Nanobody substitutions at the LptC interface

The target is LptC from a Moraxellaceae bacterium, the periplasmic protein of the ABC transporter that exports lipopolysaccharide. The site comprises an exposed strand, the loop after it and a nearby helix.

Target sequence: MDSRNILSVAGVLLVLGGVGYYWGLGHPQPLRTATEETRRPDYEAGNILFMESGKDGKLSRRLEAPSLRHFSSPDDQAEIDNPVMRLYADGREAWKLQAARGLSLQGSKEIRLEGGVIAERRDPEAVPLRFTTPSLTSWPDEERLQSTSGIHLVSPQGEISGQTLQASLRTSTVEINQNVTGTYAPARH

Starting nanobody: QVQLVESGGGLVQAGGSLKVSCAASGRTFSTYFIAWFRQAPGKEREFVSGIDTDGSTYYADSVKGRFTISRDNTKNTVSLQMDSLKPEDTAVYYCAAGFRLRTGSHLAVIILYWGQGTQVTVSS

Here is the predicted structure of the unmutated complex.
């Protein structure tokens, strides 16, 4: 189920949405004065950890980051620094996703990963895969992912590059377009 | 905004018992999901046990039946009773505070505050 492994962005979304929701429900108001043209967070946390288990009680998602900042103005936004997301299947790490920065925009209607996104298959029984792109955007309500800043997929059998990626988690489709190139090596076994 | 202080760590023989405690200063525990995490050298910090505001308890599979978490909101403390200790339980134990997120999953939490940690060592 390759489309479910792309849902690592959903973990970042849950963390960012949960923090925003908590602040909106009556947390004491932080110092709200900001210098002109400078945003100030109304909430900061360090060494954050998000953890989720499935109905079987096994770990399914884990996200760690050194810091998170929430901004209520202008549009309910959140920033998370250096997020590292791990996805688990049947209690075993299946994927690791990381970026230099995660952004939740418009109250989590748009989630953006920036500064170099790396997704790696971590299942020791599966073929290693490494996917990279400078940035990746998710629209959770649409169950859609996009990169327009170039993508690169590497495996032991070769590599594929393209300029754009579109993925729909609803229809389980992935499309790579523009300047698609690949190198393929024959299987060694 | 919340300071968490662990106590009760130490050295114990395999098969023994130990109780670690976590106390808050500042805001109370009553509004937080409280958890114990542990970190052995060279490993990631892992979930051990947690207790929600309504008293619901959660345990990692590796400690179920051996560890018991409890909270006392009048004293702002959470305790972890650790029985039948194994050398694999050796780690720094961290008290943590955060919130349980409503999802379709069994347990989803975000941790925002950490204690300094207390060492638990189980010799064989």
């Amino acid at each position: 189920m390759d489309s479910r492994n792309i849902l690592s962005v959903a973990g970042v979304l849950l963390v960012l949405g949960g923090v925003g929701y908590y602040w909106g429900l009556g947390h004491p108001q932080p110092l709200r004065t900001a210098t002109e043209e400078t945003r100030r967070p109304d909430y900061e946390a360090g060494n954050i950890l998000f953890m989720e288990s499935g109905k079987d009680g096994k770990l399914s998602r884990r996200l760690e980051a050194p810091s998170l900042r929430h901004f209520s103005s202008p549009d309910d936004q959140a920033e998370i620094d250096n997020p590292v997301m791990r996805l688990y299947a049947d209690g075993r790490e299946a994927w690791k996703l990381q970026a230099a920065r995660g952004l939740s925009l418009q109250g989590s209607k748009e989630i953006r990963l920036e500064g170099g996104v790396i997704a790696e298959r971590r299942d020791p029984e599966a073929v290693p895969l490494r996917f990279t792109t400078p940035s990746l955007t998710s629209w959770p309500d649409e169950e859609r992912l996009q990169s327009t800043s170039g993508i690169h997929l590497v495996s032991p059998q070769g590599e594929i590059s393209g300029q754009t990626l579109q993925a729909s988690l609803r229809t389980s489709t992935v499309e790579i377009n523009q300047n698609v190139t690949g190198t393929y090596a024959p299987a060694r076994h | 905004q919340v300071q968490l202080v662990e106590s009760g760590g130490g050295l114990v023989q395999a098969g023994g018992s130990l109780k670690v405690s976590c106390a808050a200063s500042g805001r109370t525990f009553s509004t937080y999901f409280i958890a114990w995490f542990r970190q052995a050298p060279g490993k990631e910090r892992e979930f051990v046990s947690g207790i929600d505001t309504d008293g619901s308890t959660y345990y990692a599979d590796s400690v179920k039946g051996r560890f018991t978490i409890s909270r006392d909101n009048t004293k702002n403390t959470v305790s972890l009773q650790m029985d039948s200790l194994k050398p694999e339980d050796t780690a720094v134990y961290y008290c943590a505070a955060g919130f349980r997120l409503r999802t379709g999953s069994h347990l989803a939490v975000i941790i925002l505050y950490w204690g300094q940690g207390t060492q638990v060592t189980v010799s064989s």

Numbering is sequential along each chain and follows no antibody scheme. At the start, the binder's CDR3 pairs with the target strand through backbone hydrogen bonds from Ile111, Val109 and Leu107 to target Leu49, Met51 and Ser53, respectively. Every structure and effect described here is computed, and none is measured. Each variant is built on and compared with the incumbent, the best design so far.

1. L107E leaves predicted affinity about the same, and the starting design stays. Glu107 keeps the backbone pairing with target Ser53 and adds another hydrogen bond to it. However, the pose shifts, and binder Phe99 and Leu101 lose their packing on target Tyr22 and Phe50. The gains and losses may cancel.

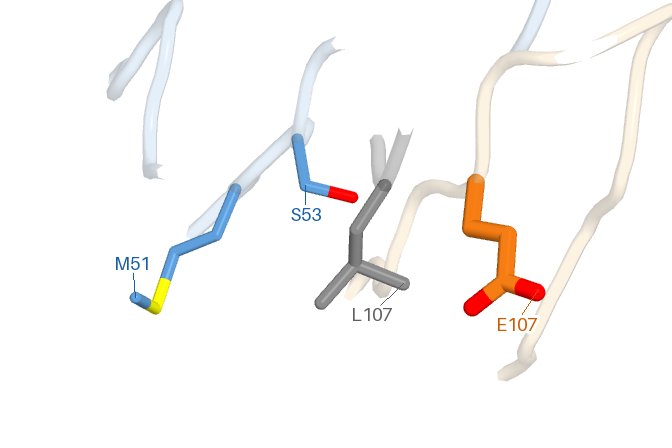
L107E beside target Met51 and Ser53, with the old side chain gray, the new one orange and target residues blue. Each close-up shows one of several predicted models, with close polar atoms joined by dashes; the text follows the consensus of the predictions, so the two can differ.

2. I110N is expected to enhance affinity and becomes the incumbent. Ile110 packs on target Val15 and Val19, whereas the polar Asn110 only grazes target residues 48 to 50. The binder repositions, giving up Glu44's salt bridge with target Arg62. Its framework residues Phe47 and Asp61 now form backbone hydrogen bonds with target Gly57 and Lys55, and Glu44 packs on target Tyr88. The benefit probably comes from this new arrangement.

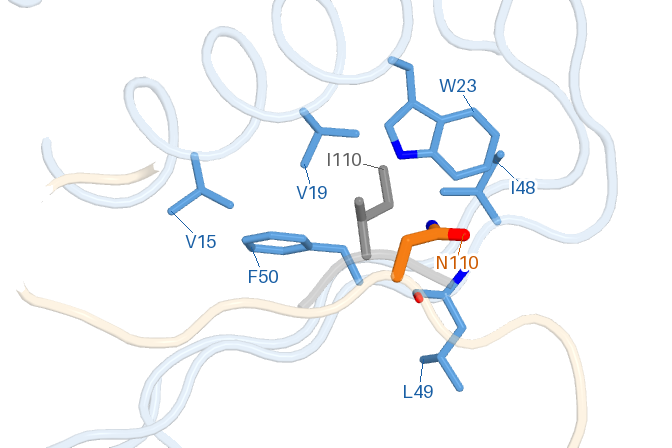
I110N with target Val15, Val19, Trp23, Ile48, Leu49 and Phe50.

3. T28S/H106L/N110R is predicted to bind more weakly and is dropped. Binder position 28, in CDR1, has no steady contact either way. Leu106 loses the histidine's hydrogen bond to target Glu52, while Arg110 reaches the backbone of target Trp23. The framework gives up its bonds to target Gly57 and Lys55 and regains the Arg62 salt bridge. This reversal may explain the loss, though no single substitution can be blamed.

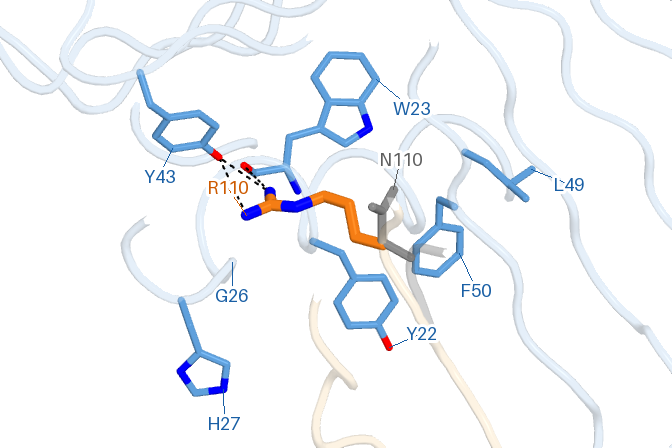
N110R with target Tyr22, Trp23, His27 and Phe50.

4. With T103D/L107D/V109Y, predicted affinity falls sharply, and the incumbent stands. Thr103 has no steady contact, but Leu107 and Val109 pair with target Ser53 and Met51. The variant cannot be placed reliably, so its contacts are unknown. Aspartate is a poor strand former, and two new negative charges near target Glu52 could also be unfavorable.

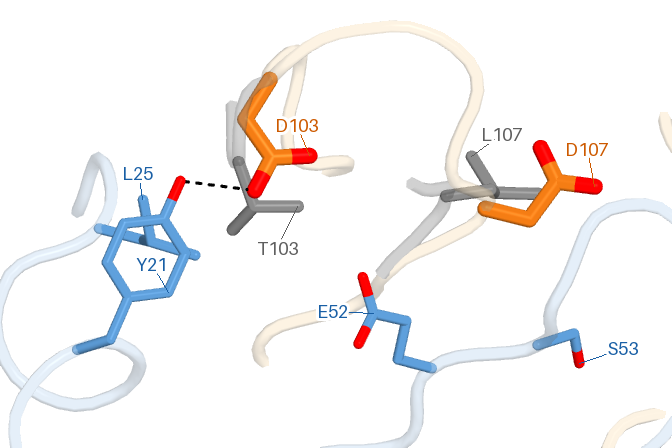
T103D/L107D with target Tyr21, Leu25, Glu52 and Ser53.

5. R100E is expected to be a much weaker binder and is set aside. Arg100 holds no steady contact with the target, yet reversing its charge leaves no credible pose. The contacts do not explain this result.

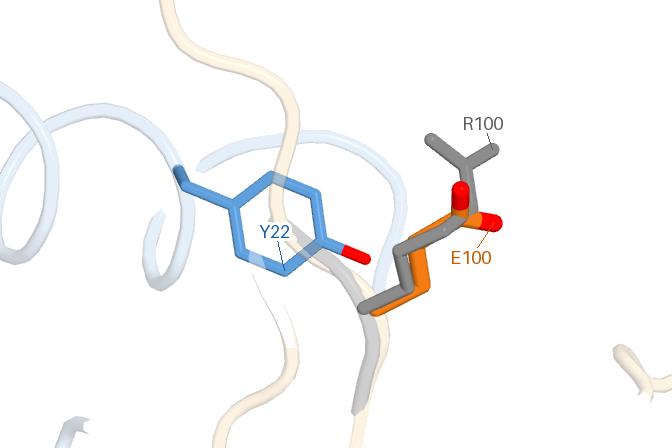
R100E laid onto the earlier design's pose, beside target Tyr22.

6. R100Y is also expected to reduce affinity greatly and is not kept. Again the binder has no dependable placement. Since both an acidic and a neutral aromatic replacement fare badly, the arginine itself seems to matter, perhaps through its charge or by shaping CDR3.

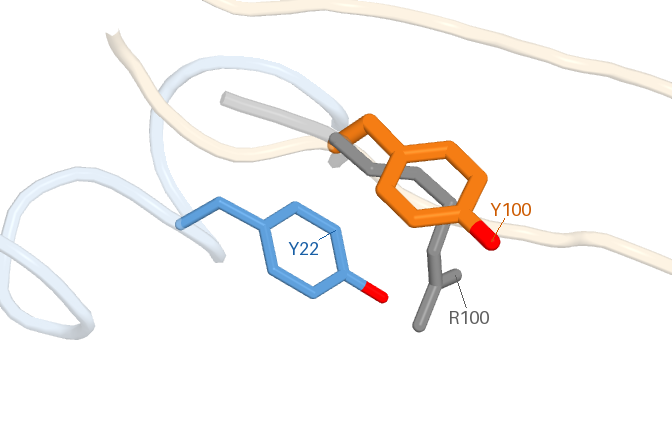
R100Y beside target Tyr22.

7. Predicted affinity rises with F99Y/L101V, which takes over as the incumbent. The smaller Val101 keeps the leucine's packing on target Tyr22 and Phe50. Tyr99 has no steady contact here, although Phe99 rests on target His27. The contacts offer no clear reason for the gain, and the two substitutions cannot be separated.

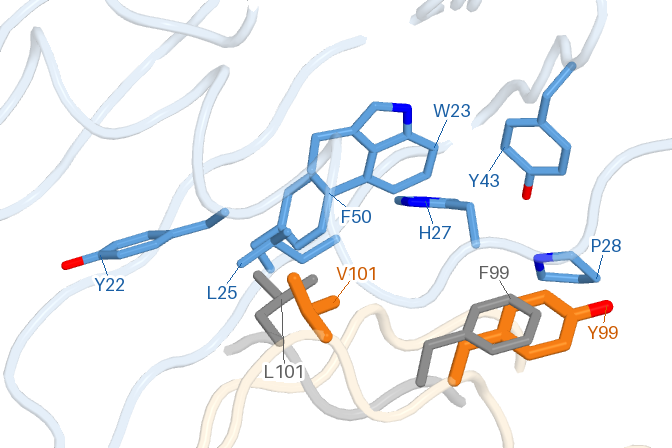
F99Y/L101V with target Tyr22, Trp23, His27 and Phe50.

8. T103S/H106G/L107F is predicted to bind more tightly, and all three substitutions are carried forward. Ser103 gains a hydrogen bond to target Glu52, while Gly106 gives up the histidine's packing on target residues 52 to 54. Phe107 retains the backbone bond to target Ser53 and adds packing on Gly54 and Lys55. A flat ring plausibly suits the exposed glycine backbone and the lysine's aliphatic stem, but this comparison isolates no substitution.

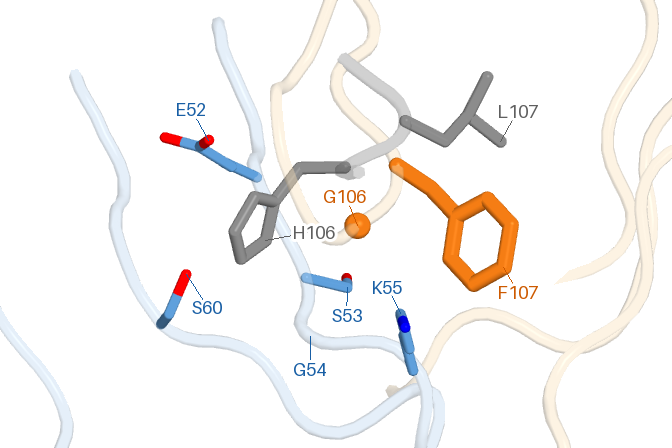
H106G/L107F with target Glu52, Ser53, Gly54 and Lys55.

9. V109T makes little difference to predicted affinity, so valine stays. Both residues form the same backbone hydrogen bond with target Met51. Threonine shares valine's branched shape and preference for strands, which likely matters more here than polarity.

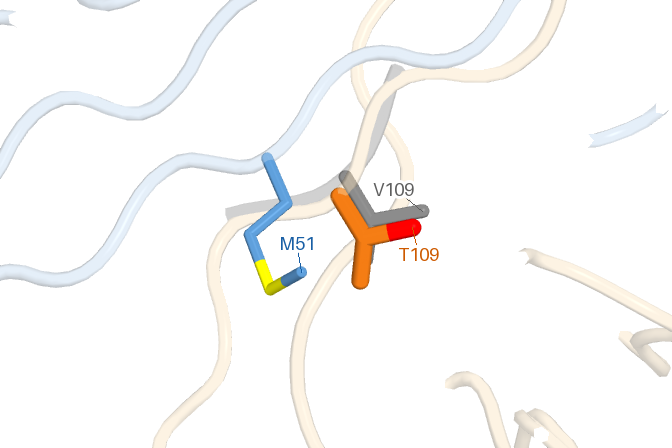
V109T beside target Met51.

10. Y99P/F107D/N110D is predicted to bind far more weakly and is discarded. In the current incumbent, Tyr99 packs on target His27 and hydrogen bonds to its backbone, Asn110 packs on target Trp23, and Phe107 covers target Gly54 and Lys55. The variant yields no reliable complex. Losing two rings, constraining the backbone with proline and adding acidic groups to the paired strand could each contribute.

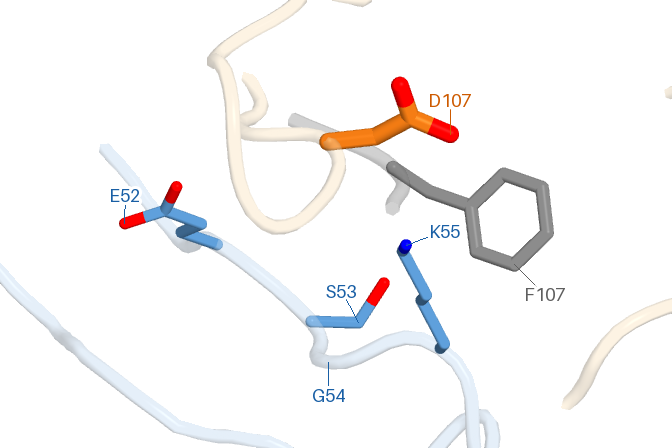
F107D with target Glu52, Ser53, Gly54 and Lys55.

11. For V101I/F107N/I111M, predicted affinity falls steeply, and the incumbent remains. Ile101 keeps target Tyr22 but loses Phe50. Asn107 no longer packs on target Gly54 and Lys55, nor Met111 on target Leu49 and Met51, although both keep their backbone bonds. The pose shifts, and binder Phe47 leaves target Gly57. Strand pairing alone appears insufficient to hold the incumbent's arrangement.

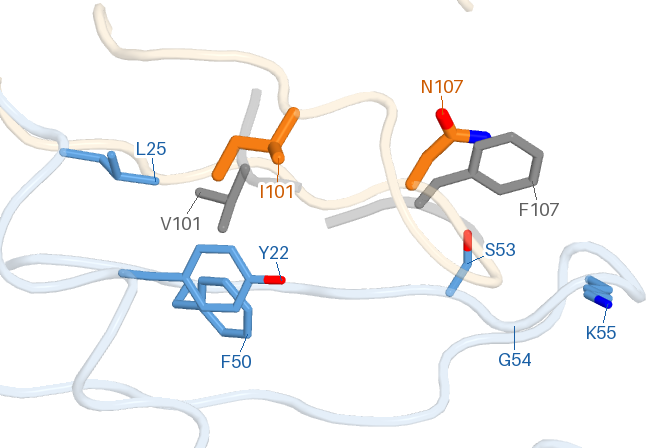
V101I/F107N with target Tyr22, Phe50, Ser53, Gly54 and Lys55.

12. F107L/L112S is expected to be a far weaker binder and is not adopted. Leu107 keeps its backbone bond but loses the packing on target Gly54 and Lys55. Ser112 hydrogen bonds to target Tyr43, whereas Leu112 only brushes target Gln29. The binder moves, again separating Phe47 from target Gly57 and Glu44 from target Tyr88. The new hydrogen bond apparently does not offset these losses.

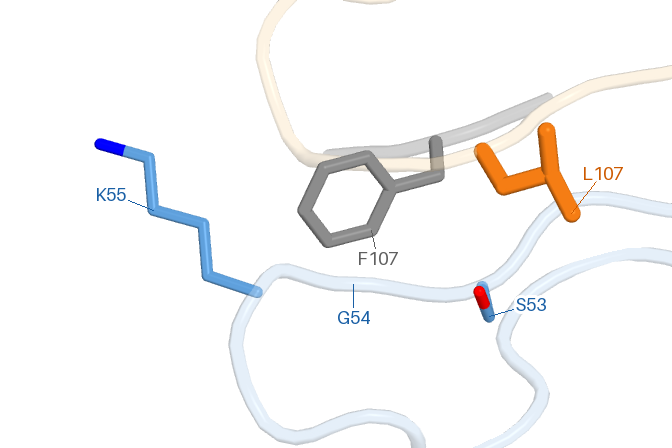
F107L with target Ser53, Gly54 and Lys55.

13. Predicted affinity is essentially unchanged by V101H, and valine is retained. His101 still packs on target Tyr22 but no longer on Phe50. This suggests that the position tolerates a modest polar ring and that its Phe50 contact is dispensable.

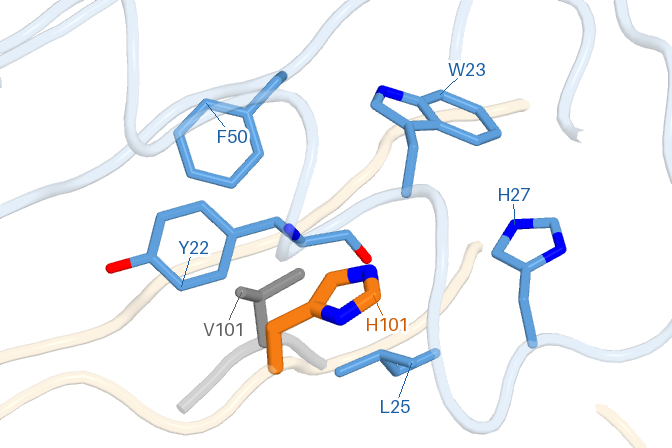
V101H with target Tyr22, Trp23, His27 and Phe50.

14. V101W/A108Y is expected to reduce affinity severely and is dropped. Val101 and Ala108 both pack on target Phe50, with Tyr22 and Glu52 as their other respective partners. No convincing pose emerges for the variant. Two large rings may overcrowd this space, though either could be responsible alone.

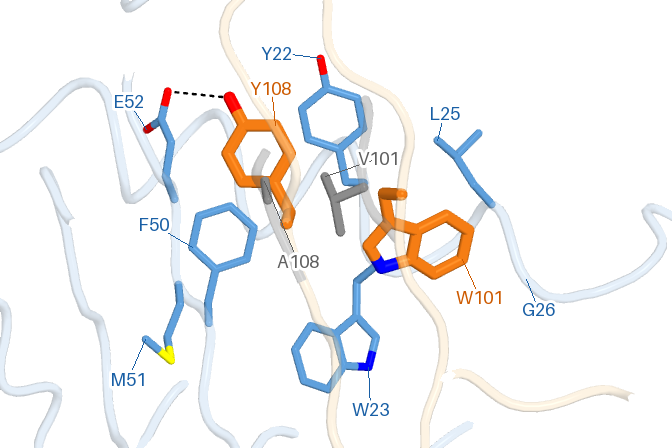
V101W/A108Y with target Tyr22, Trp23, Phe50 and Glu52.

15. F107L alone is predicted to bind more weakly, so phenylalanine stays. The backbone bond to target Ser53 survives, but packing on target Gly54 and Lys55 disappears, as does binder Asn110's contact with target Trp23. This isolates a benefit of Phe107 in the incumbent. The loss is smaller than in variant 12, implying that L112S adds to the damage there.

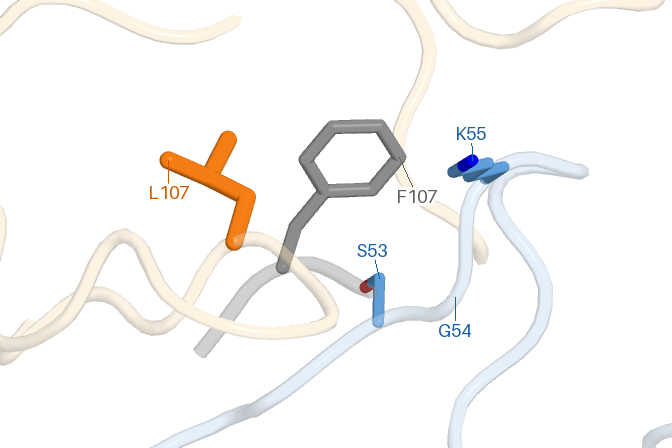
F107L with target Ser53, Gly54 and Lys55.

16. Y99M/S103T/N110I brings a large fall in predicted affinity and is not carried forward. It alters the binder residues that contact target His27, Glu52 and Trp23, and leaves no trustworthy pose. Restoring Ile110 may undo the gain of variant 2, but the other substitutions could also contribute.

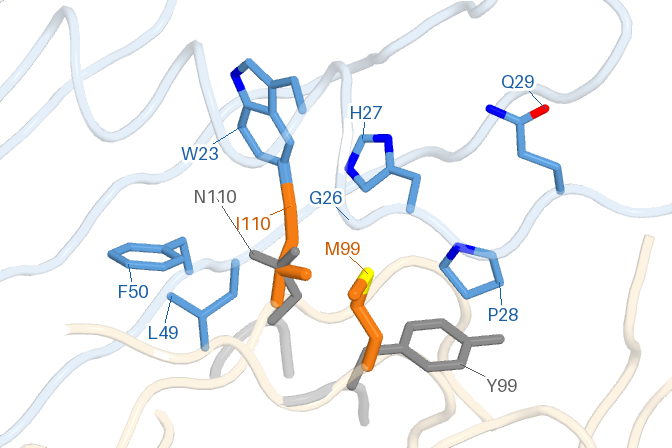
Y99M/N110I with target Trp23, His27, Leu49 and Phe50.

The best design overall is variant 8, which carries F99Y/L101V/T103S/H106G/L107F/I110N. It is predicted to bind much more tightly than the starting nanobody, with moderate confidence in the modelled interface.

Final nanobody: QVQLVESGGGLVQAGGSLKVSCAASGRTFSTYFIAWFRQAPGKEREFVSGIDTDGSTYYADSVKGRFTISRDNTKNTVSLQMDSLKPEDTAVYYCAAGYRVRSGSGFAVNILYWGQGTQVTVSS

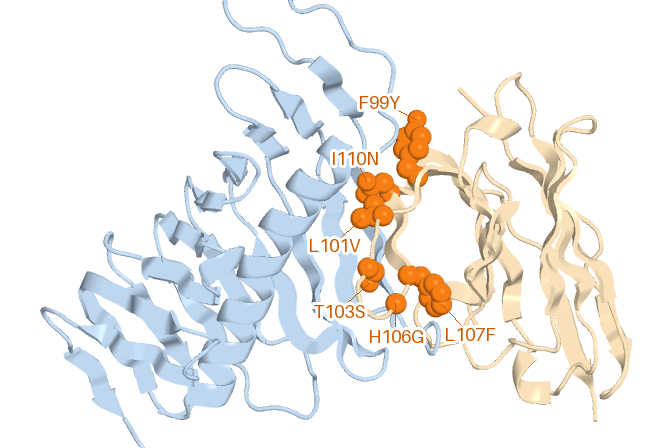
The whole final complex, with the target pale blue, the binder pale orange and side chains that differ from the start as orange spheres.

The predictions favor a CDR3 that pairs with target Leu49, Met51 and Ser53 and adds side-chain packing around that strand. In the binder, this means phenylalanine at 107 against target Gly54 and Lys55, valine or threonine at 109, and asparagine rather than isoleucine at 110. Ile111 and Trp114 provide hydrophobic cover for target Leu49 and Met51. Valine or histidine suits position 101 against target Tyr22. Ala108, Ser103 and Tyr99 meet target Phe50, Glu52 and His27, though their separate contributions are untested.

The favored pose also bonds framework Phe47 and Asp61 to the target loop at Gly57 and Lys55, and the weaker variants that shift pose all lose the Gly57 bond. The predictions argue against replacing Arg100, despite its lack of steady contacts, or returning to leucine at 107. More tentatively, because the evidence comes from combined substitutions, they disfavor aspartate in the paired strand, large rings at both 101 and 108, and serine at 112.